# Substitutions in a minibinder against steroid delta-isomerase

The target is steroid delta-isomerase from Pseudomonadota.

Target sequence: MPTTEHMQAVVQRYIAALNAADLEAIVALYAPDAQVEDPVGSEPQRGHEAIRAFYARSLAMKLEVALQGAVRAVAGEAAFAFTVTLQQGPRRLVIAPIDHFRFDAEGRITHMRAFFGPDNTRTEG

Starting binder sequence: MTEEERQELRELLDEVLDSYERLAGLGLGFDVMKFKLRSVVEDAPDGYEEILAAFLRIRDMLENGDSPDDIFAVMADVAKKEFKKIAEAQ

Here is the predicted structure of the unmutated complex.
Amino acid sequence: MPTTEHMQAVVQRYIAALNAADLEAIVALYAPDAQVEDPVGSEPQRGHEAIRAFYARSLAMKLEVALQGAVRAVAGEAAFAFTVTLQQGPRRLVIAPIDHFRFDAEGRITHMRAFFGPDNTRTEG
Amino acid sequence: MTEEERQELRELLDEVLDSYERLAGLGLGFDVMKFKLRSVVEDAPDGYEEILAAFLRIRDMLENGDSPDDIFAVMADVAKKEFKKIAEAQ
């Protein structure tokens, strides 16, 4: 079971990789047979190939991603809040998800579930 | 662009985005794309026929069963191209 410190470090690396648009750094955090359910209720992306394609769509657009508050990490799982911000002209999009990671014994993410929907998405401007 | 033309573009875009959502599901990238394309419709000072043609092309791709990744790439190109024109008009 990975340590709390390891899981927190993976979350920090995830946030940094999103900000850097570093697709392979994101994929490398995942176990080869991992699942991404983003958002919760959608068809999961399974395995590195599908996960890579999923994040490539997100990273084609430059995002500003900021961790909000503490990462909660216990018993091989982590949850954290963050914001995604995009400015386009006078309009600003803000999405405020909570993500959940489950880890394997090697400290890789096996399951990711992203909690967001219309209530955590807003347009300003 | 007239308000009537802008409203027609809003309605067509909503139709296209709803169809894409049913095909490919939700996701962060799609929410960002919806935001960008909606911003194009609201902020374009003119170019009704060009934007209409672009949205009709995307609708045709959806109806033809083109892959979600190919359709998303076209949506991204449309957003980039039209936003560039909006910025140049400022």

All structures and binding outcomes here are computed predictions, and none has been measured.

## 1. E42Q

As long as E42Q is included, the binder is predicted to track the running best, here the starting design, closely. On binder helix 2, glutamate and glutamine both rest against target R91, which suggests that the negative charge adds little. E42 stays.

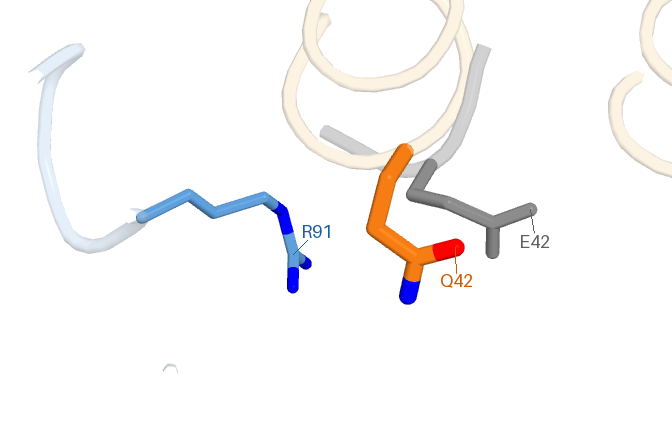
E42Q beside target R91, with the old side chain in gray, the new one in orange and the target residue in blue. These views use one predicted model apiece and draw its polar contacts as dashes; the text follows the consensus of the predictions, so the two can differ.

## 2. F35E

What F35E does to predicted binding is weaken it greatly. From helix 2, the phenylalanine lies against target L86, Q88, R91, R92, L93 and T123. With glutamate, the binder cannot be placed reliably. A broad ring probably suits these leucines and the nonpolar stems of their neighbors. F35 stays.

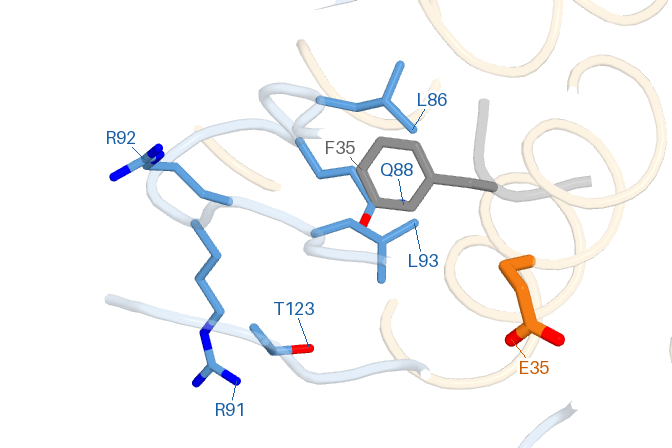
F35E with target L86, Q88, R91, R92, L93 and T123.

## 3. F35D

What F35D produces is far weaker predicted binding. The ring's patch, around target L86 and L93, includes arginines, yet aspartate yields no dependable bound structure. Any charge attraction apparently cannot replace the lost nonpolar surface, and F35 is retained.

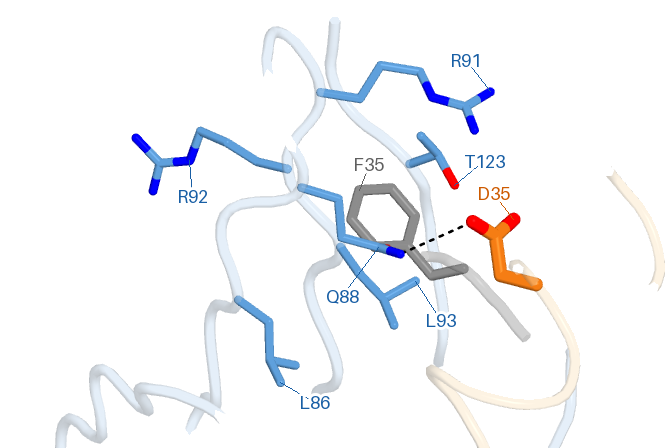
F35D with target L86, Q88, R91, R92, L93 and T123.

## 4. L26P

With L26P included, the binder is expected to outbind the running best. In this binder loop, leucine touches target P39, while proline also reaches S42. Elsewhere, binder L28 gains contact with target F116, and binder K36 gains a hydrogen bond to target Q88. Proline restricts the backbone and may hold the loop in a helpful shape. L26P is carried forward.

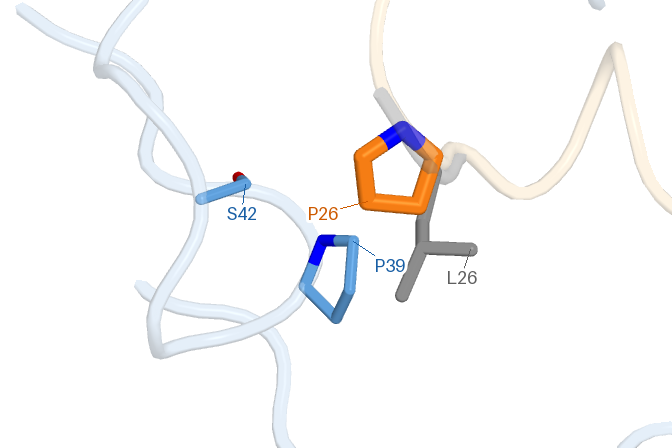
L26P with target P39 and S42.

## 5. F35L

What F35L does to modelled binding is weaken it sharply. Where phenylalanine covers the target patch around L86 and L93, leucine gives no trustworthy placement. Leucine is also hydrophobic, so the ring's size or flat shape seems to matter. The substitution is dropped.

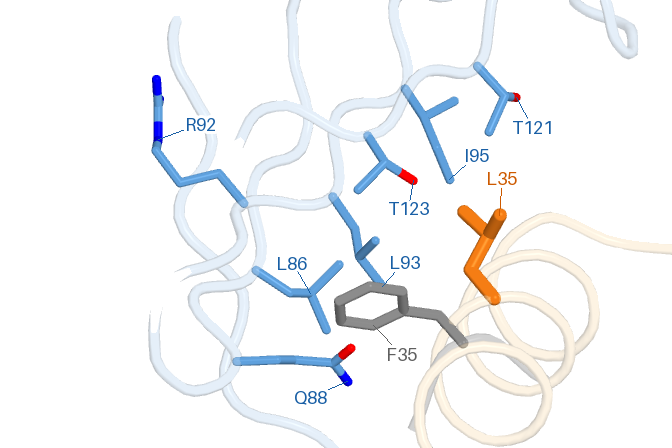
F35L with target L86, Q88, R92, L93, I95, T121 and T123.

## 6. S39V

What S39V produces is tighter predicted binding. On helix 2, serine only grazes target Q88 and R91, whereas valine settles against both, plausibly meeting their methylene groups with its methyls.

Other contacts rearrange. Binder L28 trades target I95 and F116 for S58, binder V32 gains target S58 and L86, and binder P26 loses target S42. S39V joins L26P in the running best.

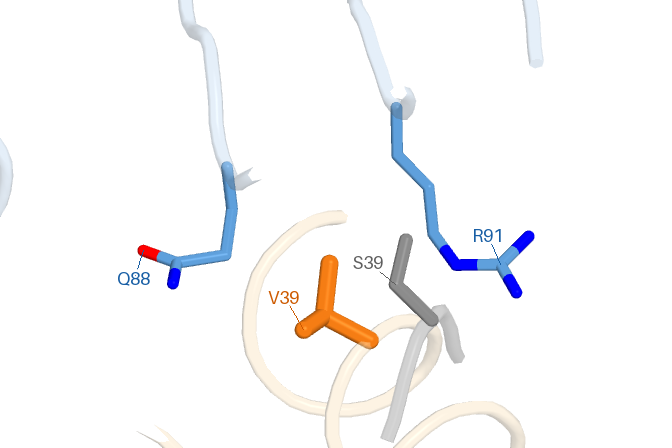
S39V with target Q88 and R91.

## 7. I86L

As long as I86L is included, predicted binding stays close to that of the running best. Neither isomer keeps a steady hold on the target from this helix 4 position, so the swap may have little to disturb. I86 stays.

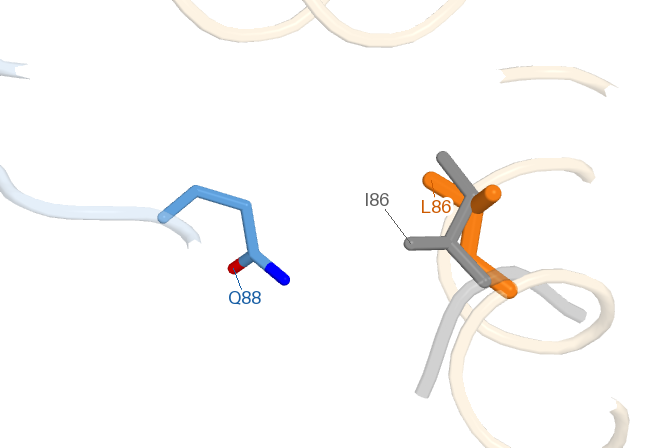
Binder substitution I86L with target Q88.

## 8. F83M

What F83M does to computed binding is weaken it. Both side chains meet target Q88 from helix 4, but binder K36 loses a hydrogen bond to the backbone of target A60. Flexible methionine may support this region less well than a rigid ring. F83 is kept.

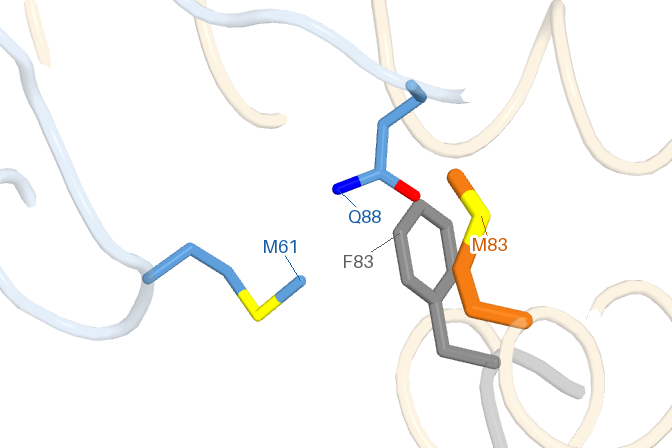
F83M with target M61 and Q88.

## 9. F35I

What F35I produces is much weaker predicted binding. In the running best, the ring contacts target M61, L86, Q87, Q88, R91, R92 and L93. With isoleucine, no reliable complex emerges. A smaller, branched side chain presumably cannot span that surface, and F35 remains.

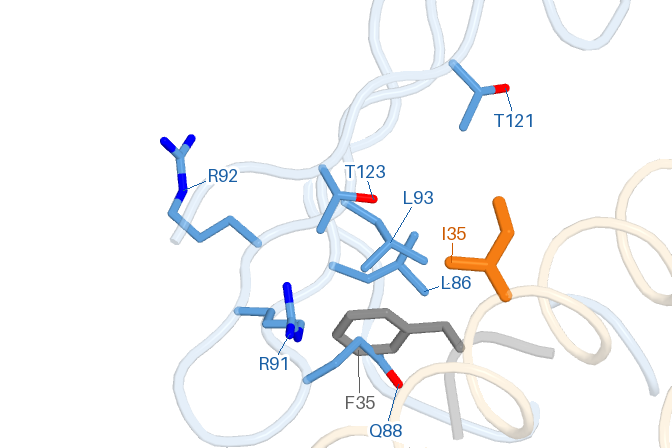
F35I with target L86, Q88, R91, R92, L93, T121 and T123.

## 10. D69Q

With D69Q included, the binder is expected to underperform the running best. The aspartate on helix 4 forms a salt bridge with target R57, while neutral glutamine finds no lasting partner. Binder V32 also loses target S58. The missing charge pair is the likely cost, and D69 stays.

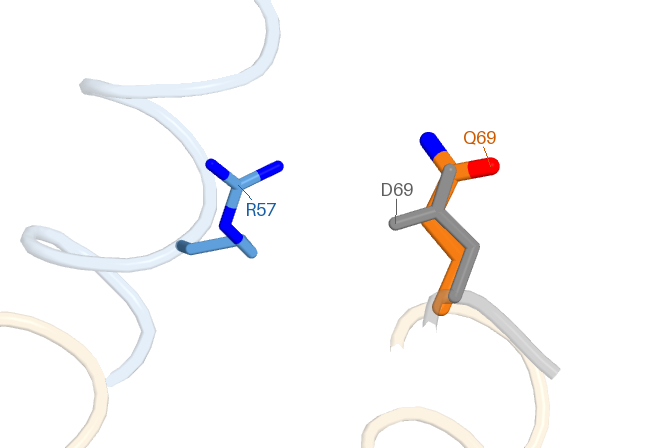
D69Q with target R57.

## 11. D43W

What D43W does to predicted binding is weaken it severely. On helix 2, aspartate lies against target R91 and forms a salt bridge with it. Tryptophan leaves the binder's placement uncertain. It removes charge and adds bulk at once, so either could be responsible. D43 is retained.

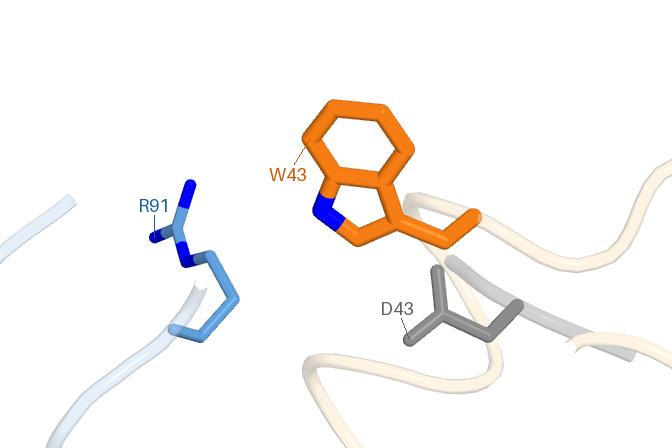
D43W with target R91.

## 12. L28K

What L28K produces is far weaker modelled binding. The leucine on helix 2 touches target S58. Lysine instead forms a salt bridge with target D38 and lies against I95 and F116. Meanwhile, binder V32 loses target S58, binder F35 loses target Q88, and binder K36 loses its hydrogen bond to target A60.

Placing a charge among nonpolar residues, together with these losses, probably costs more than the salt bridge returns. L28 stays.

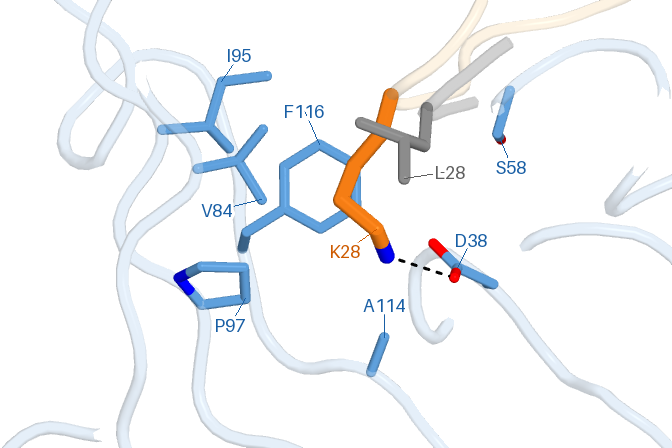
L28K with target D38, S58, V84, I95, P97, A114 and F116.

## 13. G27S

As long as G27S is included, the binder is predicted to roughly match the running best. This loop glycine only brushes target D38, P39 and F116. Serine does likewise and also skims target F54. There seems to be room for a small side chain but little reward, and G27 stays.

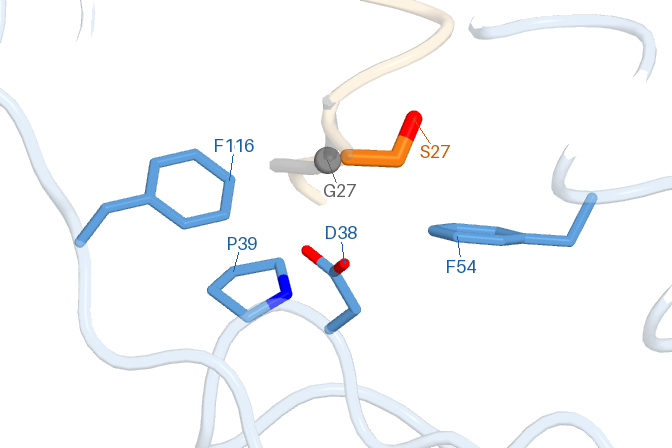
G27S with target D38, P39, F54 and F116.

## 14. K36A

What K36A does to predicted binding is strengthen it greatly. On helix 2, lysine touches target M61 and donates a hydrogen bond to the backbone of target A60. Alanine keeps only the M61 contact.

Elsewhere, binder P26 regains target S42, and binder L28 gains a backbone hydrogen bond to target D38 and contact with F116. Binder L28 and V32 both leave target S58, and V32 also leaves target L86. Removing a long, charged side chain may let the helix seat more comfortably, outweighing the lost hydrogen bond. K36A is carried forward with L26P and S39V.

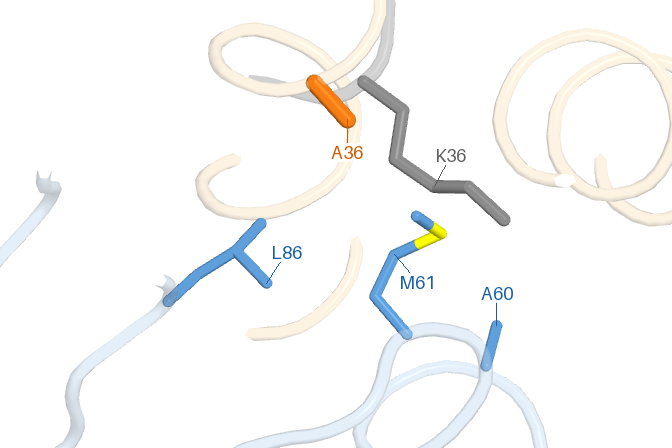
K36A with target A60, M61 and L86.

## 15. I86V

What I86V produces is much weaker computed binding. From helix 4, isoleucine only skims target Q88, and valine only skims R91, yet the binder shifts on the target. Binder L28 gains target F82 and P97, and binder D31 gains target F116. Binder V32 loses target M61 and L93, and binder F35 loses target L86.

Since leucine is tolerated in step 7, side-chain volume may matter, but the faint local contacts do not explain so large a change. I86 stays.

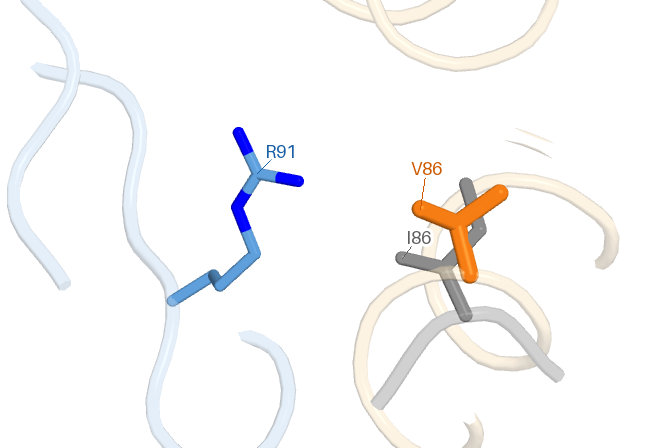
I86V with target R91, the old binder laid onto the new pose.

## 16. V32I

With V32I included, the binder is expected to track the running best closely. On helix 2, valine contacts target M61, L63 and L93, and isoleucine keeps M61 and L63. Binder K80 gains target A60, while binder P26 loses target S42. These changes appear to balance, and V32 stays.

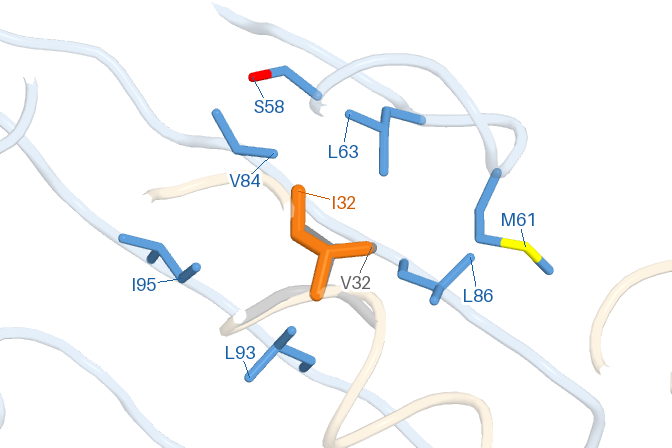
V32I with target S58, M61, L63, V84, L86, L93 and I95.

## 17. F35L

What F35L does to predicted binding, now alongside S39V and K36A, is again weaken it greatly. Phenylalanine reaches target L86, R91, R92, L93 and T123, whereas leucine meets L93 and I95.

Binder V32 trades target M61 and L93 for L86, and binder F83 loses its backbone hydrogen bond to target Q88. New contacts from binder D31 to target F116 and from binder F72 to target A60 apparently do not compensate. The ring may help position its neighbors as well as cover its own patch. F35 stays.

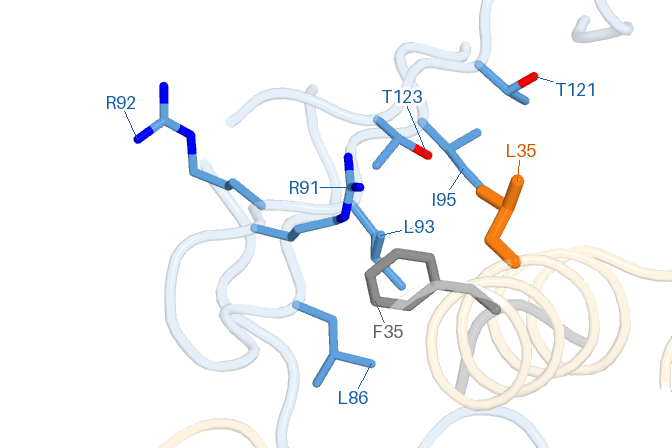
F35L with target L86, R91, R92, L93, I95, T121 and T123.

## 18. D31F

What D31F produces is essentially unaltered predicted binding. On helix 2, aspartate sits at the fringe of target L93, I95 and F116. Phenylalanine makes firmer contact with F116, but binder V32 loses target L93, which may offset the gain. D31 stays.

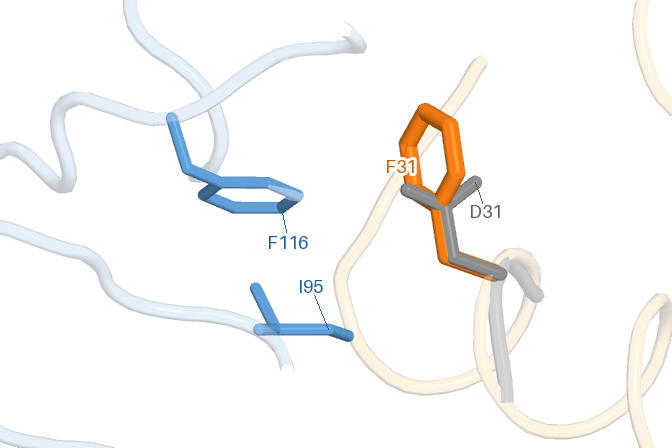
D31F with target I95 and F116.

## The final design

The best design overall carries L26P, K36A and S39V. It is predicted to bind far better than the starting design, and its interface is modelled with confidence.

Final binder sequence: MTEEERQELRELLDEVLDSYERLAGPGLGFDVMKFALRVVVEDAPDGYEEILAAFLRIRDMLENGDSPDDIFAVMADVAKKEFKKIAEAQ

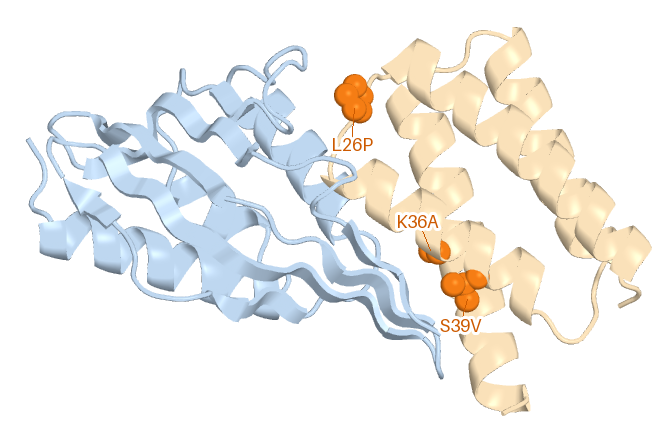
The final complex, with the target in pale blue, the binder in pale orange and the side chains that differ from the start as orange spheres.

## What this target wants from a binder

The predictions favor a largely nonpolar face on binder helix 2, built around F35 against the target strands bearing L86 and L93. Both acidic and smaller aliphatic replacements fare far worse, and other aromatics are untested. Nearby, they favor leucine at binder position 28, valine or isoleucine at 32, alanine at 36 against target M61, and valine at 39 against target Q88 and R91. In the preceding loop, proline is preferred at 26.

Acidic side chains are favored where they form salt bridges: binder D43 with target R91, and binder D69 with target R57. On helix 4, the predictions prefer phenylalanine to methionine at 83, and isoleucine or leucine at 86. The substitutions tried at binder positions 27, 31 and 42 make little difference.

The predictions argue against losing the F35 ring or either salt bridge, shortening binder I86 to valine, and placing lysine at binder position 28 or 36, even where it finds a polar partner.